Designing a minibinder for a Ni,Fe-hydrogenase maturation factor

The target is the Ni,Fe-hydrogenase maturation factor from Coriobacteriia.

Target sequence: MSADSTQSSVEAPEPTGSSNEHPRSIAVICVGNKLMLDDGIGPAVYEELQARYDIPEQVTLFDVGCLSMDMLPTVHDFDMILTVDAVDGTGAEPGTVFRFAPDAMARRTGATASLHDLKLVDLFDAALLLGYEAEGLCLGMQVENPSPEVATIGLTPKVHAALPLLVETVAGELARVGSPLSPRQGSQTLDS

Starting binder sequence: PPTDEEALEIVRRVFGDRYPLDNATILRMIVNDDSVVVIVKDGDEHYIFRLSKEEFEELLREVQ

The predicted pose of the binder on its target:
Amino acid sequence: MSADSTQSSVEAPEPTGSSNEHPRSIAVICVGNKLMLDDGIGPAVYEELQARYDIPEQVTLFDVGCLSMDMLPTVHDFDMILTVDAVDGTGAEPGTVFRFAPDAMARRTGATASLHDLKLVDLFDAALLLGYEAEGLCLGMQVENPSPEVATIGLTPKVHAALPLLVETVAGELARVGSPLSPRQGSQTLDS
Amino acid sequence: PPTDEEALEIVRRVFGDRYPLDNATILRMIVNDDSVVVIVKDGDEHYIFRLSKEEFEELLREVQ
Repeated sequence: MSADSTQSSVEAPEPTGSSNEHPRSIAVICVGNKLMLDDGIGPAVYEELQARYDIPEQVTLFDVGCLSMDMLPTVHDFDMILTVDAVDGTGAEPGTVFRFAPDAMARRTGATASLHDLKLVDLFDAALLLGYEAEGLCLGMQVENPSPEVATIGLTPKVHAALPLLVETVAGELARVGSPLSPRQGSQTLDS
Repeated sequence: PPTDEEALEIVRRVFGDRYPLDNATILRMIVNDDSVVVIVKDGDEHYIFRLSKEEFEELLREVQ
């Protein structure tokens, strides 16, 4: 069976959607302030992704304190922008992970879904006016306390317990769009 | 005011080709001056959708 190069019927192991033309470029933008308790969920995801996975060349991780117009070149340079952020006001329990498109976020945020959604909406509105074509998706976790009275590093217990779910959700979205992450050799896999 | 079923039908019409919403239920609906935010759960998945108020009201007339 060696040289049975003739397993040719399956040599294209799969007539997959993957092409040789170049996979989509994806920016994963982890947003938040590590010094403000649950507002540090984005940075926590950034650290977990860096520690646990080999990141393919078409995927670039960013760790930012907040979104700003300085990110317009990033929107221009990537085919897809995946943001990872805290949300509040959803009515769900802390640790619940939400999916939403940038154009699906409220601009007025009294009981809003995202702590940073005004900046996200403004960023993508500006990109649209400039004719940029990046696709956007947002992953947000409902947090418990993103505004402690004093600067506090770490996550509240429920948000911390849910961090693996958010990390796995990010990895799952990347896999869905054709850029699966590979676990680093020797790293431990969270199993919950 | 729209019922949960009417809001879900609207959301399915606008976003159902991008998001699996066959079993969605509403967690929260927020009506702002210029938008409607519909927060939903479908099984273990959760979604946040925003529509302009004009689009929402137009679609609401169609589902009523």

All structures and effects on binding here are computed predictions, not measurements.

Problem 1. What happens when the starting binder, the first parent, takes aspartate 33 to histidine and isoleucine 39 to histidine?

Solution. The pair is computed to be unfavorable and is dropped. In the parent, Asp33 has no stable partner on the target, while Ile39, in the second strand, rests against target Thr90 and Phe98. A polar ring may suit that patch poorly, but the new design cannot be placed reliably.

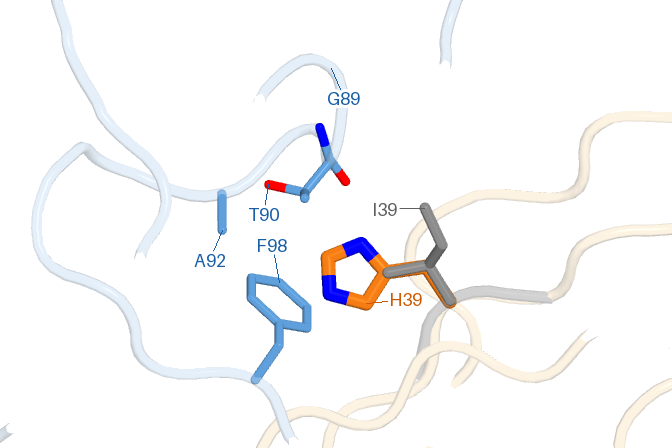
Isoleucine 39 to histidine, overlaid on the parent's pose, with the old side chain gray, the new one orange, and target Gly89, Thr90, Ala92 and Phe98 blue. Each close-up shows one of several predicted models, with close polar atoms joined by dashes; a bond that most other predictions lack is treated as absent in the text.

Problem 2. How do tyrosine 19 to phenylalanine and histidine 46 to asparagine fare?

Solution. They are predicted to boost binding greatly, and this design becomes the parent. Binder loop residue Tyr19 only grazes target Phe100 and Ala101, whereas Phe19, in a shifted pose, packs against Ala101 and Leu137. Shedding the hydroxyl plausibly suits these nonpolar neighbors. In the binder's third strand, Asn46 keeps the contacts with target Phe98 and Arg99 and trades Thr96 for a hydrogen bond to the Val97 backbone. Either substitution could supply the gain.

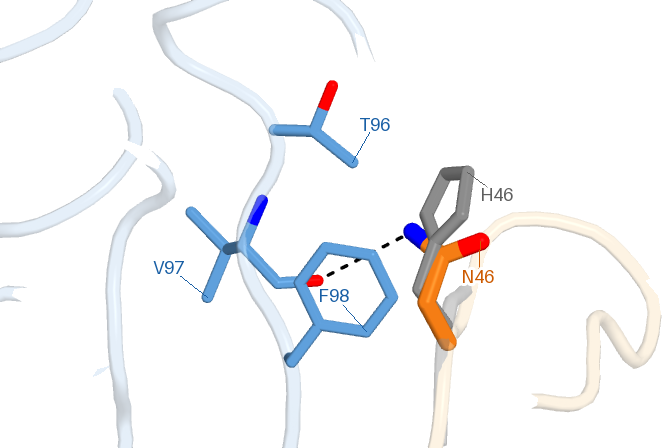
Histidine 46 to asparagine, beside target Thr96, Val97 and Phe98.

Problem 3. What follows from leucine 27 to glutamine and valine 38 to leucine?

Solution. The design scores above the parent and replaces it. Binder position 27, in the first strand, gives up target Phe98, and position 38 stays off the interface. Binder Asn46 gains target Thr96, but the contacts do not clearly explain the improvement.

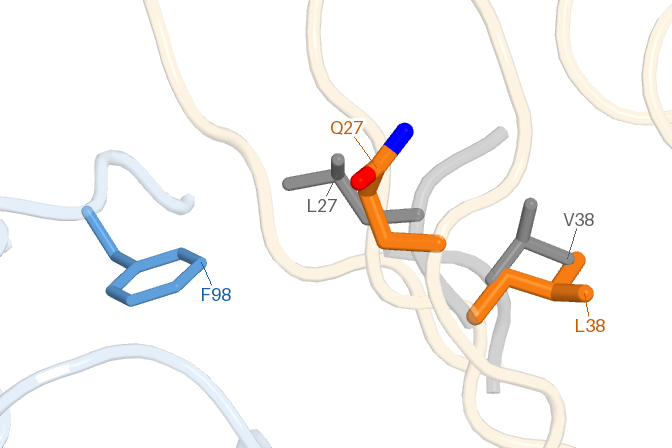
Leucine 27 to glutamine and valine 38 to leucine, with target Phe98.

Problem 4. What do tyrosine 47 to glutamine and serine 52 to valine do in the third strand?

Solution. They are predicted to be very harmful, so the parent stays. Binder Tyr47 lies against target Arg99, which Gln47 hardly reaches, suggesting that a broad ring supports the arginine better. Position 52 only skims the target either way. The pose also moves, separating binder Arg18 from its packing with target Ala101 and Glu135.

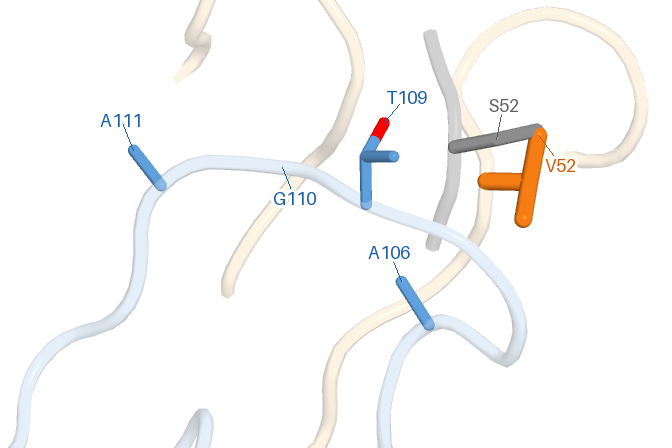
Serine 52 to valine, near target Ala106, Thr109 and Gly110.

Problem 5. How does the parent respond to valine 14 to glutamine and isoleucine 48 to leucine?

Solution. This design comes out far behind in the prediction and is discarded. Binder position 14, in the first helix, loses target Arg108, while Leu48 keeps the isoleucine's contacts with target Phe98, Arg99 and Phe100. The binder shifts and its Arg18 loses a salt bridge to target Glu135, a possible cost of either substitution.

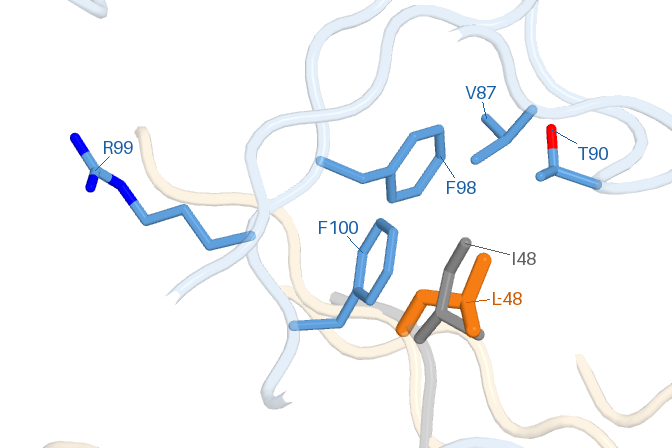
Isoleucine 48 to leucine, with target Phe98, Arg99 and Phe100.

Problem 6. What about arginine 28 to tyrosine with phenylalanine 49 to leucine?

Solution. The result scores far below the parent, which is retained. Binder Arg28 hydrogen bonds to the backbone of target Gly89, whereas Tyr28 merely brushes that loop. Losing the long, flexible donor may outweigh the closer fit of binder Leu49 against target Met105.

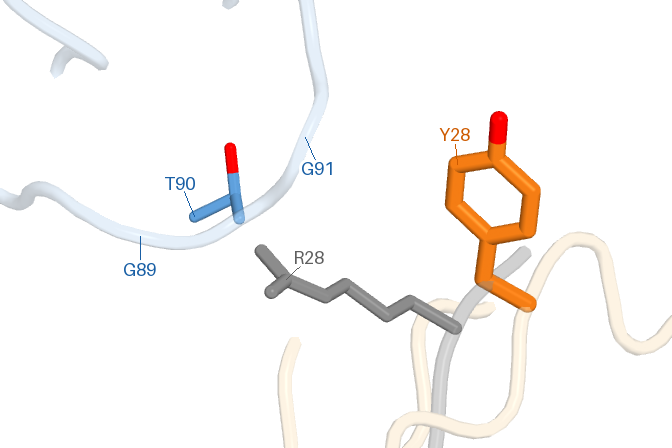
Arginine 28 to tyrosine, beside target Gly89, Thr90 and Gly91.

Problem 7. Where do arginine 28 to serine and serine 52 to glutamine lead?

Solution. They are predicted to diminish binding and are not kept. Binder Gln52 reaches target Thr109, but the short Ser28 lacks the bond to target Gly89, and binder Ile39 slips off target Thr90. Again, arginine's reach to this loop seems useful.

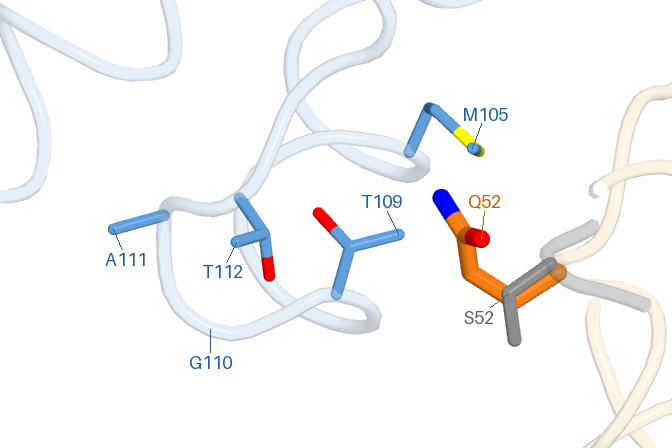
Serine 52 to glutamine, near target Met105, Thr109 and Ala111.

Problem 8. What is the effect of phenylalanine 15 to tyrosine, isoleucine 26 to valine, glutamate 45 to phenylalanine and phenylalanine 49 to leucine?

Solution. The combination is computed to be favorable and becomes the parent. In a shifted pose, binder helix position 15 moves from target Ala104 to Phe100 and Ala101. Binder Phe45 packs against target Arg99 in place of a salt bridge, and aromatic rings generally pair well with arginine. The binder's Val26 makes no lasting contact, and its Leu49 only light ones. No substitution can be credited alone.

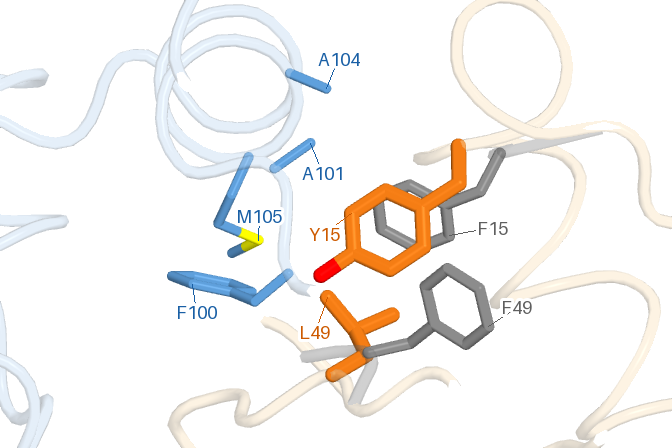
Phenylalanine 15 to tyrosine and phenylalanine 49 to leucine, with target Phe100, Ala101, Ala104 and Met105.

Problem 9. How do valine 11 to alanine and arginine 18 to glutamate fare in the first helix?

Solution. They are predicted to diminish binding sharply and are dropped. Binder position 11 stays off the interface. Binder Arg18 forms salt bridges with target Asp103 and Glu135 and a hydrogen bond to the Gly136 backbone. Glu18 instead sits near target Glu135 and Glu173, where repulsion probably outweighs its new salt bridge to Arg176.

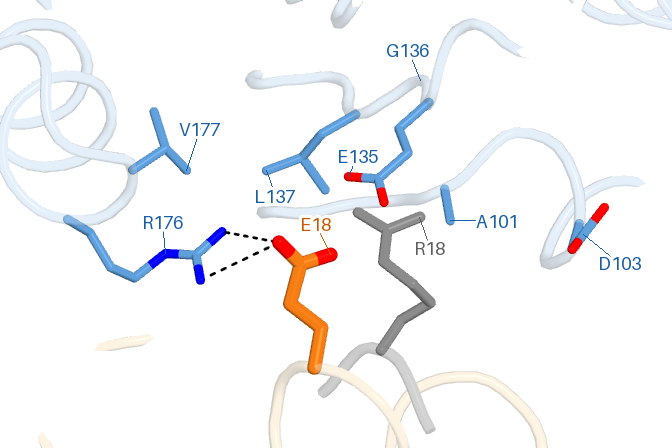
Arginine 18 to glutamate, among target Asp103, Glu135, Gly136 and Arg176.

Problem 10. What if arginine 18 to glutamate comes with proline 1 to glycine?

Solution. This design scores far below the parent, which stands. Neither residue at binder position 1 engages the target, and Glu18 again lies near target Glu135 in an altered pose. The shared charge reversal is the likely cause.

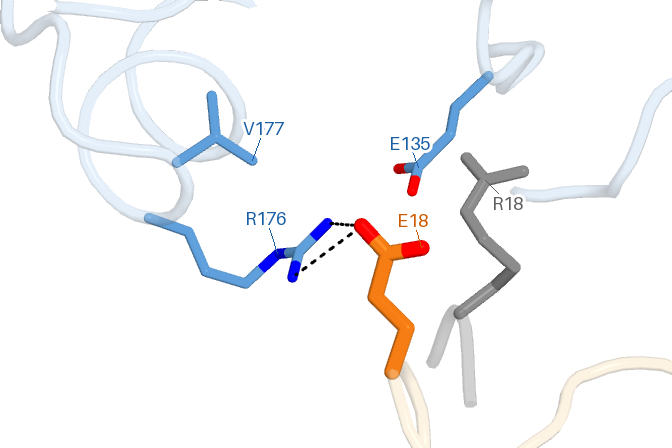
Arginine 18 to glutamate, with the parent overlaid on the new pose, near target Glu135, Arg176 and Val177.

Problem 11. What comes of arginine 18 to tyrosine, phenylalanine 19 to arginine, asparagine 46 to valine and arginine 50 to isoleucine?

Solution. The set is computed to be strongly unfavorable and is discarded. It removes side chains that form salt bridges, nonpolar packing and hydrogen bonds, including binder Arg50, the partner of target Asp117. Without a trustworthy pose, the loss cannot be apportioned.

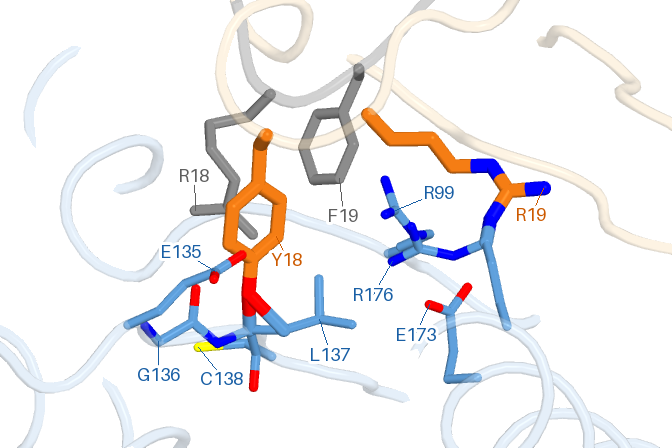
Arginine 18 to tyrosine and phenylalanine 19 to arginine, with target Arg99, Glu135 and Leu137.

Problem 12. How do arginine 13 to valine, tyrosine 47 to phenylalanine, serine 52 to glutamine and glutamate 55 to tyrosine compare with the parent?

Solution. They come out behind in the prediction and are not kept. Binder position 13 remains marginal, Phe47 keeps target Arg99, and Gln52 gains target Leu115. In the binder's second helix, Tyr55 meets target Ala111 but gives up Thr109 and a hydrogen bond to His116, and binder Glu62 loses its salt bridge to target Arg108. These polar losses may be responsible.

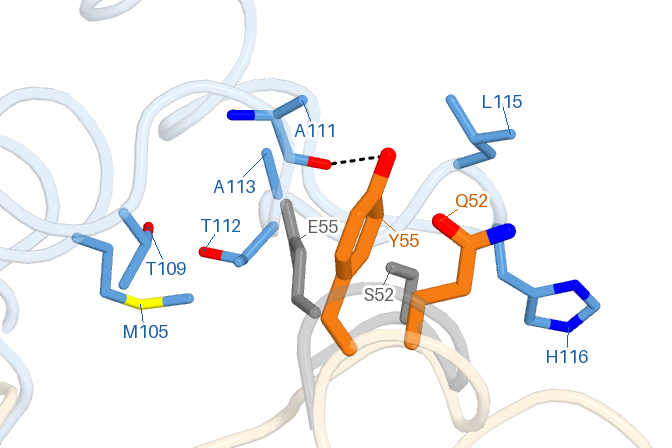
Glutamate 55 to tyrosine and serine 52 to glutamine, near target Thr109, Ala111, Leu115 and His116.

Problem 13. What happens with leucine 8 to methionine and arginine 18 to glutamate?

Solution. The pair is predicted to be harmful, leaving the parent in place. Binder position 8 has no stable target contact. Binder Glu18 still touches target Ala101 but lacks the arginine's salt bridges, again suggesting that positive charge belongs here.

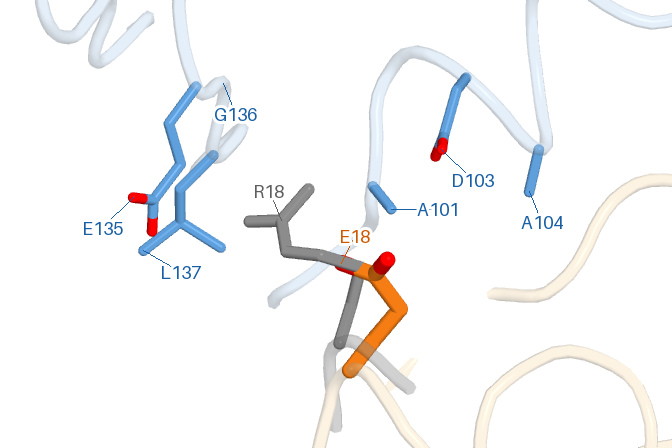
Arginine 18 to glutamate, beside target Ala101, Asp103 and Glu135.

Problem 14. And leucine 8 to methionine with asparagine 23 to glycine?

Solution. The design scores below the parent and is dropped. Neither position engages the target before or after, yet binder Arg28, Leu51 and Glu62 lose contacts with target Gly91, Met105 and Arg108, respectively. The effect appears indirect.

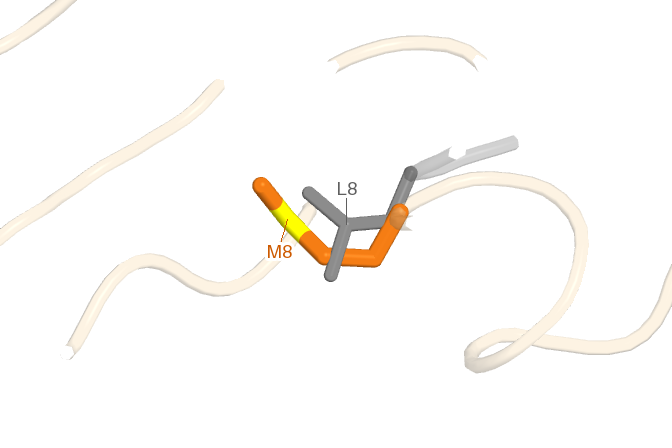
Leucine 8 to methionine, with no target residue close enough to draw.

Problem 15. What do valine 14 to lysine and glycine 43 to aspartate do?

Solution. They are predicted to be harmless, scoring about level with the parent, which is kept. Binder Lys14 leaves target Met105 and Arg108 and only grazes Asp103, while binder loop position 43 stays clear. The pose shifts, and new packing, such as binder Ile30 against target Ala111, may offset the losses.

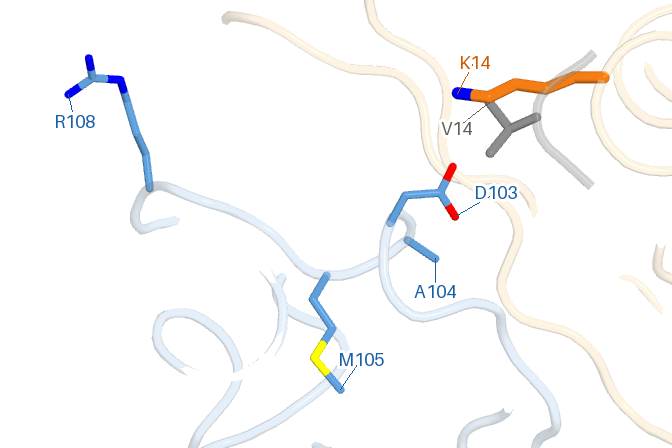
Valine 14 to lysine, with target Asp103, Met105 and Arg108.

Problem 16. How do phenylalanine 19 to glutamate and leucine 59 to alanine fare?

Solution. They are computed to be highly unfavorable and are discarded. Binder Phe19 nestles among target Arg99, Phe100, Ala101 and Leu137. Glu19 offers only a salt bridge to Arg99, probably a poor exchange for nonpolar packing. Binder position 59 loses a faint touch on target Arg108, and as the pose moves, binder Arg18 parts from target Glu135.

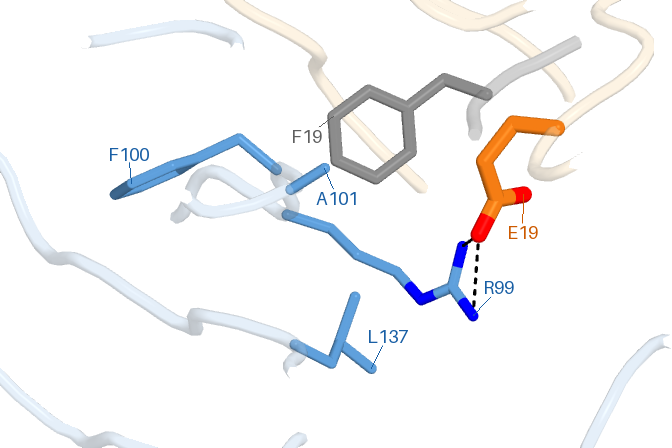
Phenylalanine 19 to glutamate, among target Arg99, Phe100, Ala101 and Leu137.

The best design is that of Problem 8, which also carries the substitutions from Problems 2 and 3 and comes out far ahead of the start in the prediction.

Final binder sequence: PPTDEEALEIVRRVYGDRFPLDNATVQRMIVNDDSVVLIVKDGDFNYILRLSKEEFEELLREVQ

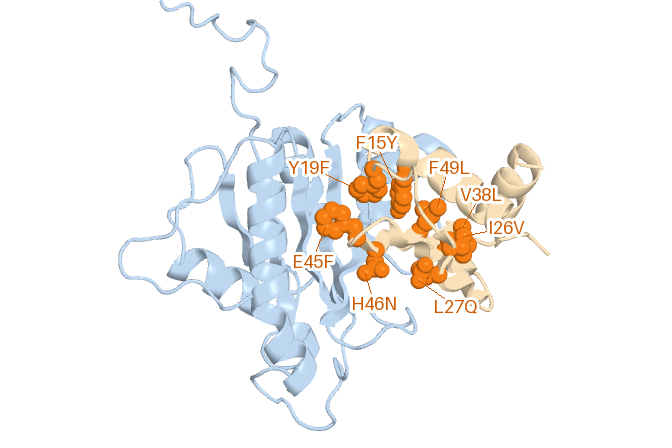
The final complex, with the target pale blue, the binder pale orange and side chains that differ from the start as orange spheres.

The predictions favor a binder whose third strand pairs with the backbone of target Arg99 through positions 46 and 48. Binder Ile39, Asn46 and Ile48 cover target Phe98, and aromatic rings at binder positions 45 and 47 lie against target Arg99. They also favor arginine at binder position 18, facing target Asp103 and Glu135, with aromatic residues at 15 and 19 against target Phe100 and Ala101. Further support appears to come from binder Arg28 bonding to the target loop around Thr90, and from binder Arg50, Glu55 and Glu62 pairing with target Asp117, His116 and Arg108, respectively.

The predictions argue against glutamate at binder positions 18 or 19, losing the ring at 47, and replacing Arg28, while position 14 can accept lysine. Since every design combines substitutions, each of these preferences is an inference.